The target is a DUF4440 domain-containing protein from Planococcaceae.

Target sequence: MESLHEQFLALENSHLAPAARESNFRMAEILDDEFWEFGSSGGICRRSDFDSGYALQEDDFRISRFEAKELGPEAVLTMYTLENRTTGAWSHRSSVWKKRSDGWKLFFHQGTKTDGFKKWE

Starting minibinder: SREEEIREEIADIERLKVRIDQKLEKHQRRLDGGDGYNPEVVREQMEEYREYREKLVERLAALEAELS

In silico complex, binder last:
């Protein structure tokens, strides 16, 4: 059995990785029916904003400082730093994942911009 | 040397600006084309690109001032 860390790092990479770009259907399967996101620029996105298609970013993302914490048997919080190597941007991210009958779903995501060009490794 | 490090960072920033501009052009074509993507998601992504581009321009100006 994979560790909690390995399992949820793989899940976070699955919605950021180029392999997910091959199937908009797979991205729709990752999002919970009640999905909600605060974008790093202050916007709000909900599950319904993705029902007609998911606009995949083709950027080269790298996760670091990854943490996964059980909040309960059906809820996990992830926290990490995200480097966008395409643009040079850095942000801190958090997600809540919820267990549903058909697997773990991304329930909530929030991005927070970092100041300047600090490297967080 | 410090000067060499600054010149290398300037070159990196110029390259990143080109990449960002290419991403903005691609996203604008998605908005113009109406190709099934939700415009709110596309606009959020574009705003993130613009904000980071502004930070790169500010950093470039600071580096150029250090060389003078």
């Amino acid at each position: 059995m994979e560790s909690l860390h390995e399992q949820f790092l793989a899940l976070e990479n699955s919605h950021l990785a180029p392999a997910a770009r091959e199937s908009n259907f797979r991205m729709a399967e990752i999002l919970d029916d009640e999905f909600w996101e605060f974008g790093s620029s202050g916007g709000i996105c909900r599950r319904s904003d993705f029902d007609s298609g998911y606009a995949l970013q083709e950027d080269d993302f790298r996760i670091s400082r990854f943490e996964a914490k059980e909040l309960g048997p059906e809820a996990v919080l992830t926290m990490y730093t995200l480097e966008n190597r395409t643009t040079g941007a850095w942000s801190h991210r958090s997600s809540v994942w919820k267990k549903r009958s058909d697997g773990w779903k991304l329930f909530f995501h929030q991005g927070t911009k970092t100041d300047g060009f600090k490297k967080w490794e | 040397s410090r000067e060499e490090e600054i010149r290398e960072e300037i070159a990196d920033i110029e390259r990143l600006k080109v990449r960002i501009d290419q991403k903005l052009e691609k996203h604008q074509r998605r908005l113009d084309g109406g190709d099934g993507y939700n415009p709110e998601v596309v606009r959020e992504q574009m705003e993130e690109y613009r904000e980071y581009r502004e930070k790169l321009v500010e950093r470039l100006a600071a580096l150029e001032a250090e060389l003078s």

All structures and binding outcomes here are computer predictions rather than measurements.

May I ask whether the binder's loop mutation N38D, together with Q45L in helix 2, is bad news for predicted binding?

Result: Yes, very bad news. N38 and Q45 originally hydrogen-bond to the backbone of target D49 and A55, respectively, whereas this candidate has no reliable pose. Neither new side chain can donate a hydrogen bond, so either could be responsible. The starting design remains the parent, meaning the best design so far, from which each candidate is made.

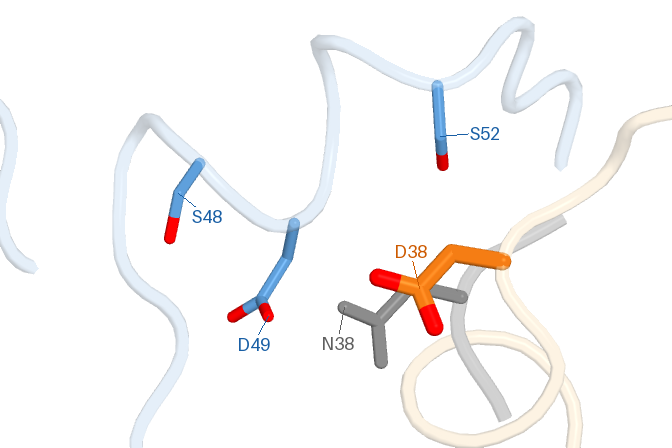
N38D near target S48, D49 and S52, with the old side chain gray, the new one orange and target residues blue. These views use one predicted model apiece and draw its polar contacts as dashes; the text follows the consensus of the predictions, so the two can differ.

In which direction does predicted affinity move with Y52W, in helix 2?

Result: Sharply upward. The tyrosine lies against target T87, G88 and A89. Tryptophan keeps that packing, reaches target G116 and F117 as well, and hydrogen-bonds to the backbone of target T87 instead of G88. Its larger ring probably helps by bridging these separate stretches of the target. This candidate becomes the parent.

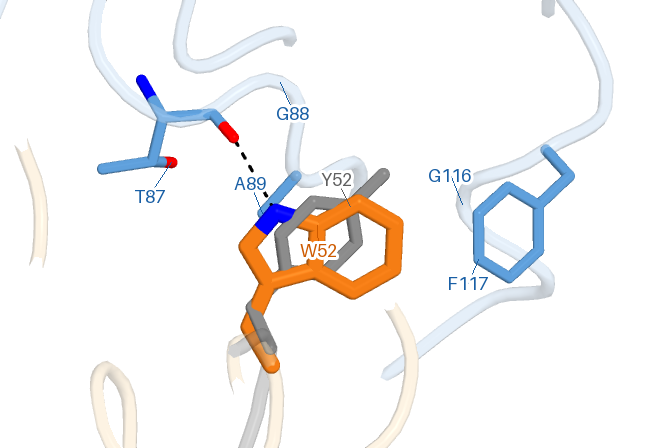
Y52W beside target T87, G88, A89, G116 and F117.

Consider K23I in helix 1, paired with N38D. Does this raise, lower or preserve modelled binding?

Result: It lowers it greatly, and no dependable pose emerges. Isoleucine cannot keep the salt bridge from K23 to target D59, while D38 would put a negative charge beside target D49. Either change could be costly.

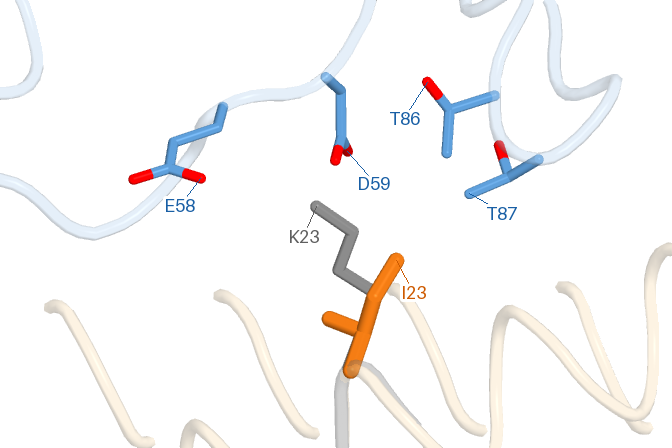
K23I laid onto the parent's pose, near target E58, D59 and T87.

Is predicted binding enhanced by the loop mutation N38E?

Result: No, it is essentially unaltered. Glutamate still rests against target D49 but gives up the hydrogen bond to it, and binder E51 gains packing with target S41. That hydrogen bond seems dispensable, and an acid is tolerable here. The parent keeps N38.

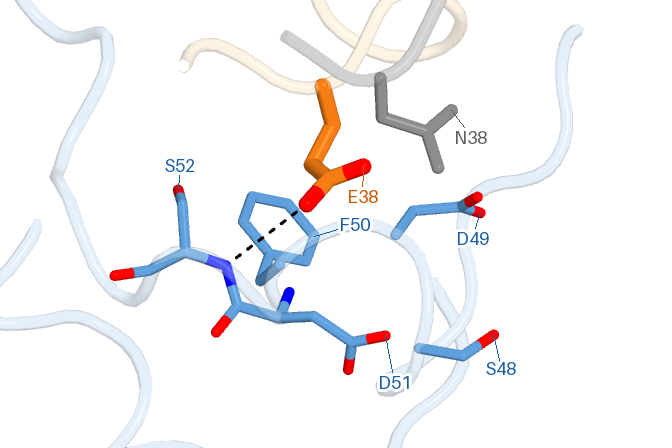
N38E beside target D49, F50 and S52.

How would computed binding shift if the binder took on W52N?

Result: It would likely weaken a great deal. Asparagine preserves the hydrogen bond to the backbone of target T87 but packs only against target A89, and binder K55 and R59 lose touch with target F117. Since the hydrogen bond survives, the value of W52 appears to lie in its broad ring surface.

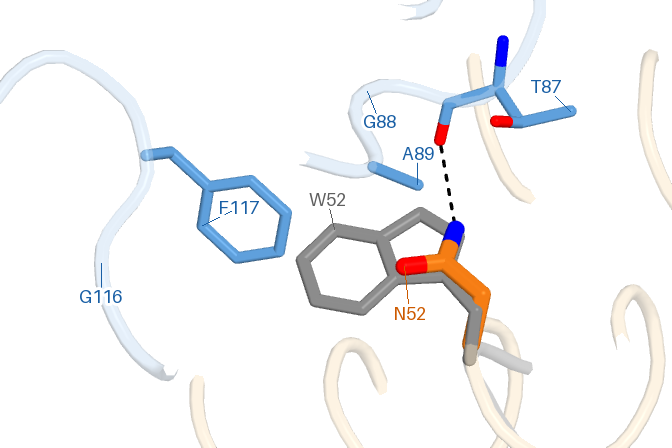
W52N with target T87, A89 and F117.

Would you kindly tell me whether a candidate with N38D in the loop and E48A in helix 2 is predicted to bind more tightly or more loosely than the parent?

Result: Far more loosely, with no trustworthy pose. In the parent, E48 hydrogen-bonds to target S40 and, through its own backbone, to target S41. Alanine has no polar side chain to offer these serines, but its effect cannot be separated from that of placing D38 next to target D49.

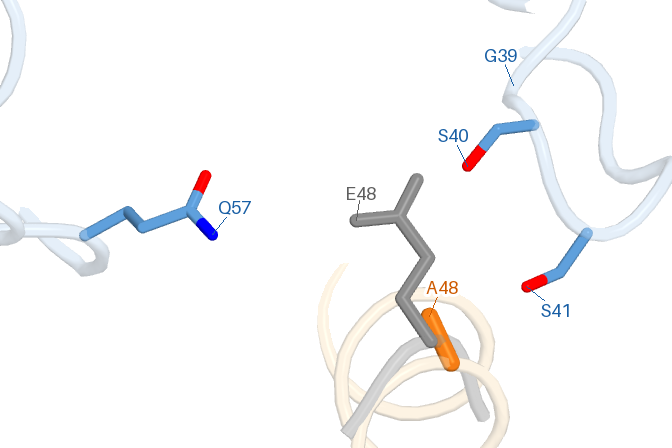
E48A laid onto the parent's pose, near target G39, S40 and S41.

Is V41Y with W52N, both in helix 2, bad news for modelled binding?

Result: Yes, very bad news. Y41 retains the valine's contacts with target C45 and F50 but drops target D49 and Y54, while N52 again sheds most of the tryptophan's packing. W52N alone is already very damaging, so the effect of V41Y is unclear.

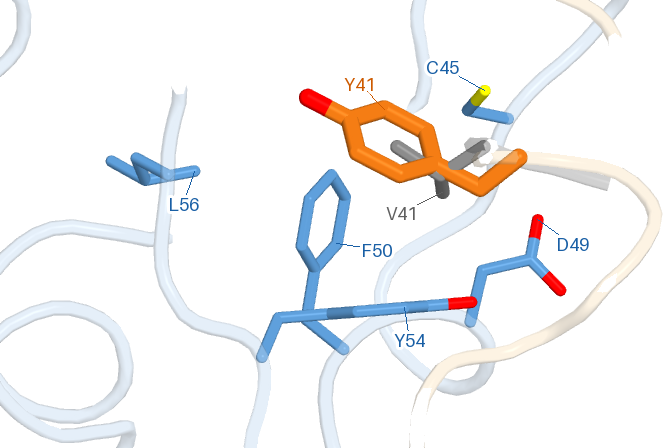
V41Y among target C45, D49, F50 and Y54.

Which way does expected affinity move with Y49N, in helix 2?

Result: Nowhere; it stays about level. Y49 hydrogen-bonds to target D59 and lies against both D59 and T87, whereas asparagine only grazes T87. Binder K23 picks up packing with those same two residues, which may compensate. The parent keeps its tyrosine.

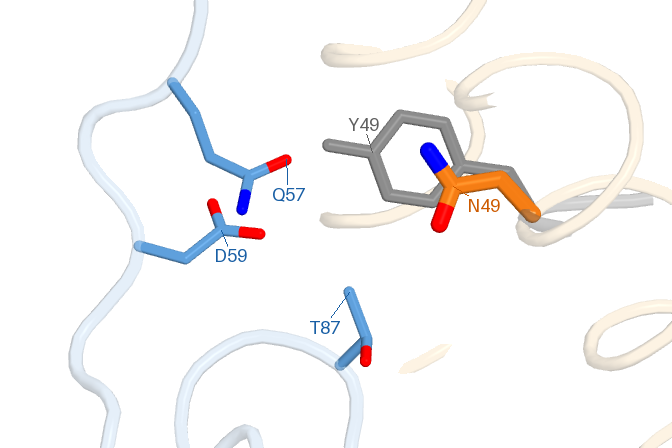
Y49N near target Q57, D59 and T87.

Consider I20V, in helix 1. Does it raise, lower or preserve predicted binding?

Result: It preserves it. Valine is one carbon smaller but still sits against target T87, so the extra carbon of isoleucine seems to add little. The mutation is not carried forward.

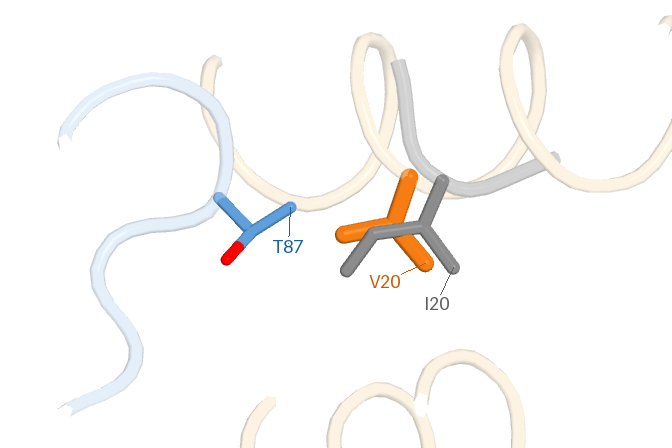
I20V beside target T87.

Is computed binding enhanced by E44H with E47R, both in helix 2?

Result: No, it is essentially unaltered. E44 hydrogen-bonds to the backbone of target S40, S41 and G43, while histidine makes only glancing contact in that region. R47 forms a hydrogen bond to the backbone of target S41, where E47 simply packed. Loss and gain may offset each other, and the parent stands.

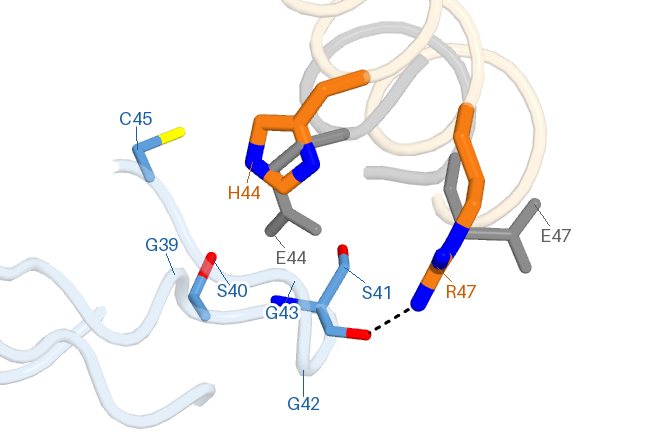
E44H and E47R along target G39, S40, S41 and G43.

How would predicted binding shift if the binder took on L16I in helix 1 and E48D in helix 2?

Result: It would probably not shift. I16 holds on to target T87 but lets go of G88. The shorter D48 trades the hydrogen bonds to target S40 for a side-chain bond to target S41 and a salt bridge with target K113. Either acid apparently finds partners in this polar patch, and neither mutation is kept.

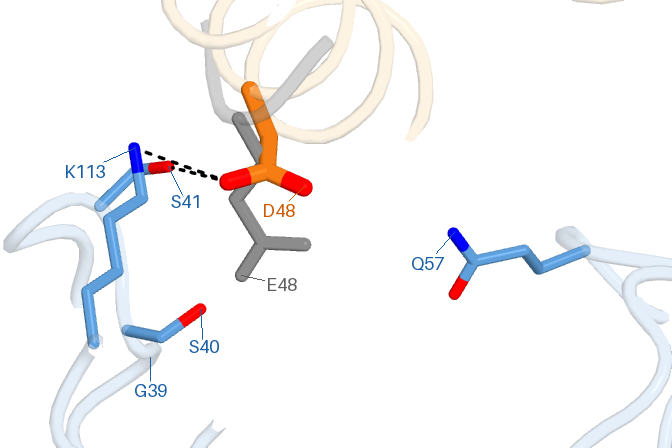
E48D near target S40, S41 and K113.

Could you tell me whether H27K in helix 1, combined with W52N, is expected to bind more tightly or more loosely than the parent?

Result: More loosely. Position 27 only brushes target L56 with either side chain, and N52 packs against target T87 alone. The binder also shifts on the target, and its N38 loses contact with target D49. Losing the tryptophan is the likelier cause, given what W52N does by itself.

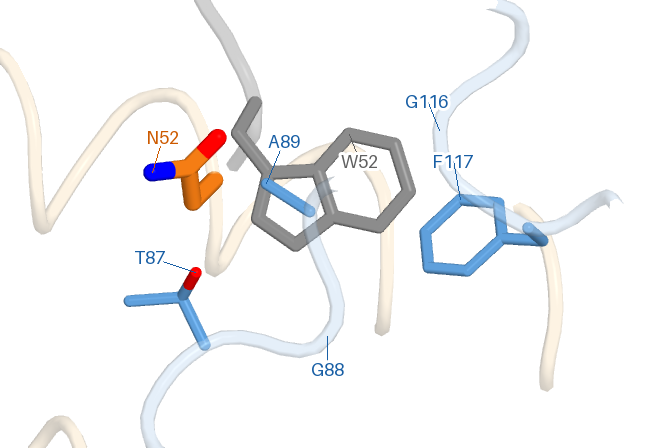
W52N near target T87, G88 and F117.

May I ask whether N38Y with E48W is bad news for computed binding?

Result: Yes, very bad news, and the binder can no longer be placed with confidence. Two bulky rings replace polar side chains that hydrogen-bond to target D49 and S40, respectively. Crowding or lost bonds could explain this, but neither mutation is tested alone.

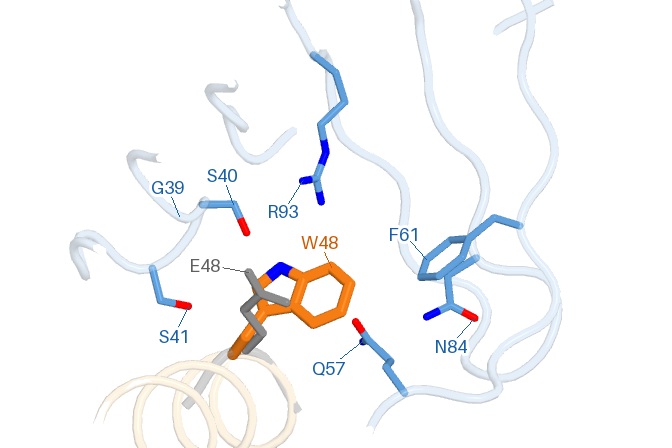
E48W laid onto the parent's pose, near target S40, S41 and Q57.

In which direction does modelled affinity move with K23R in helix 1 and E40N in helix 2?

Result: Upward. Arginine maintains the salt bridge with target D59. E40 has no lasting contact, whereas N40 hydrogen-bonds to the backbone of target I44 and to target D49, against which it also packs; binder N38 gives up its own bond to D49. A neutral amide plausibly suits this acidic neighbour better than glutamate does, although R23 may contribute too. This candidate becomes the parent, with both mutations joining Y52W.

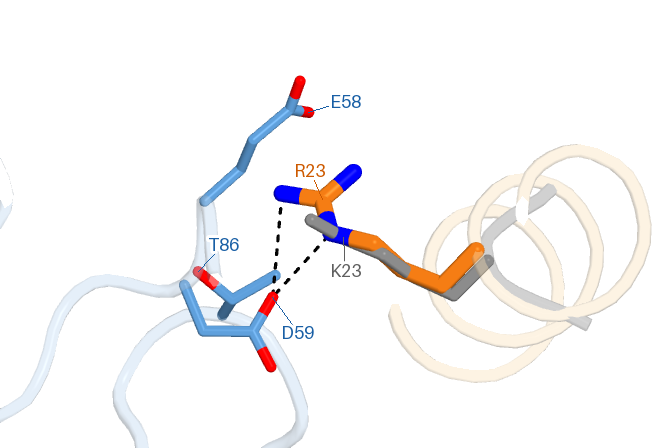
K23R near target E58, D59 and T86.

Consider N40E with W52D. Does the pair raise, lower or preserve predicted binding?

Result: It lowers it. Returning to glutamate removes the hydrogen bonds to target I44 and D49. D52 forms a salt bridge with target K113 but abandons all the tryptophan's contacts, and binder R59 comes away from target F117. The new charge pair apparently cannot cover the combined losses.

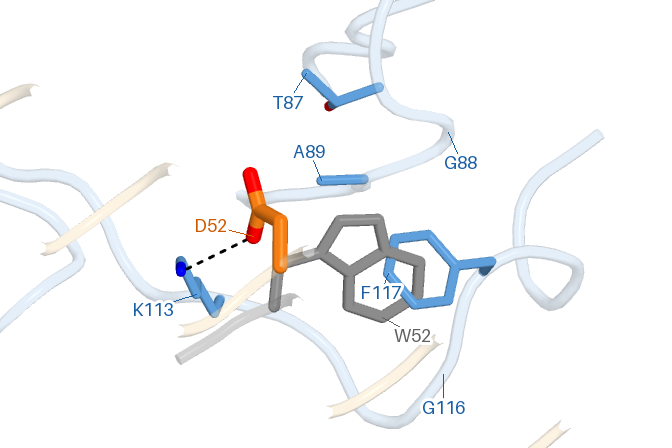
W52D with target T87, A89, K113 and F117.

Is modelled binding enhanced by E51Y, in helix 2?

Result: No, it is greatly diminished. E51 hydrogen-bonds to target S41 and forms a salt bridge with target K113, while tyrosine merely leans on K113. The neighbouring binder W52 also loses its hold on target T87 and G88. The glutamate therefore seems to matter both for its own bonds and for keeping the tryptophan seated.

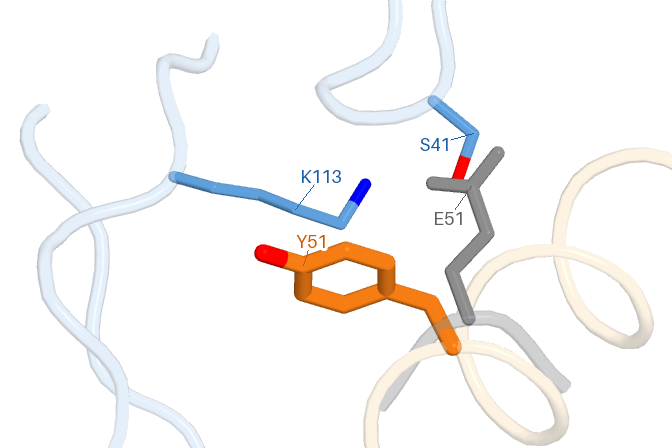
E51Y beside target S41 and K113.

How would expected binding shift if the binder took on N40F and V41K, both in helix 2?

Result: It would likely weaken. F40 lies against target I44 and C45 but cannot make the asparagine's hydrogen bonds. K41 gains a salt bridge with target E37 and still touches target F50, yet loses the valine's packing with target D49 and A55. Either exchange could account for the decline.

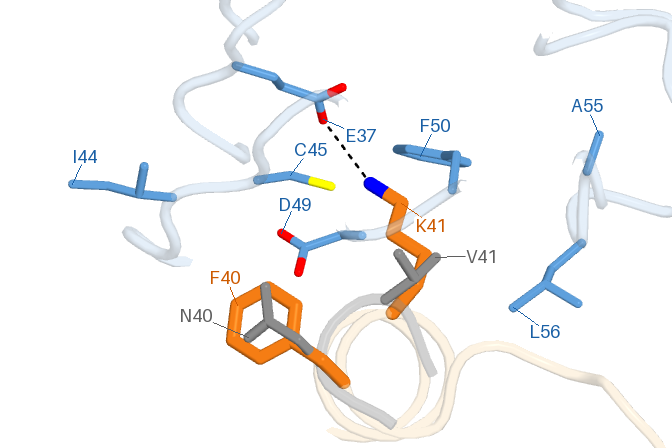
N40F and V41K near target E37, I44, C45, D49 and F50.

Would you be so kind as to tell me whether N38D with W52N is predicted to bind more tightly or more loosely than the parent?

Result: More loosely. D38 stays against target D49 and adds a hydrogen bond to the backbone of target F50, so aspartate can fit here, at least in this parent. N52 keeps the bond to the backbone of target T87 but packs only against target A89. The missing ring is again the probable cause, and the parent is unchanged.

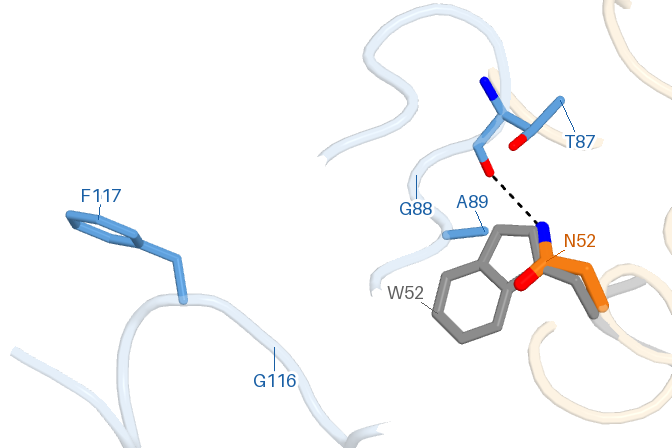
W52N beside target T87, G88, A89, G116 and F117.

The best design overall carries K23R, E40N and Y52W. It is predicted to bind far better than the starting minibinder, and its interface is modelled with confidence.

Final minibinder: SREEEIREEIADIERLKVRIDQRLEKHQRRLDGGDGYNPNVVREQMEEYREWREKLVERLAALEAELS

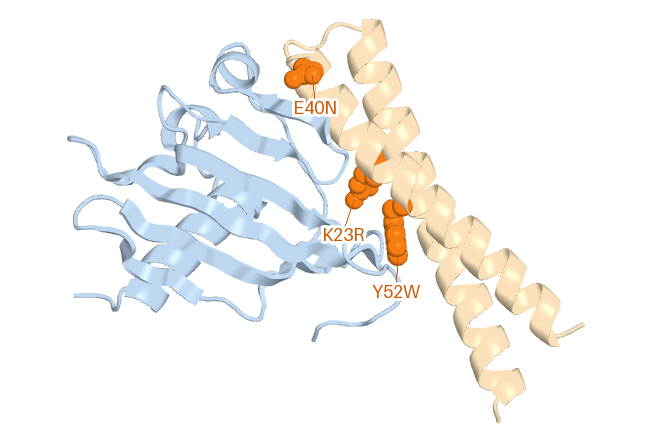
The final complex, with the target pale blue, the binder pale orange and the side chains that differ from the start shown as orange spheres.

Against this target, the predictions favor above all a large aromatic side chain at binder position 52, where tryptophan spans target T87, G88, A89, G116 and F117. Next to it they favor glutamate at 51, paired with target S41 and K113. They also favor arginine at 23, facing target D59, together with asparagine at 40, bonding to target I44 and D49, though that gain belongs to the pair. On weaker evidence, an acid suits position 48 near the target's serines, and a compact nonpolar residue suits 41 near target F50.

Binder positions 16, 20, 44, 47 and 49 tolerate the mutations tried without a predicted gain, as does 38 with glutamate. The clearest things to avoid are a small polar residue at 52 and tyrosine at 51. Replacing the polar side chains at 23, 40, 45 or 48 with nonpolar ones also looks unfavorable, although each such mutation is seen only alongside another.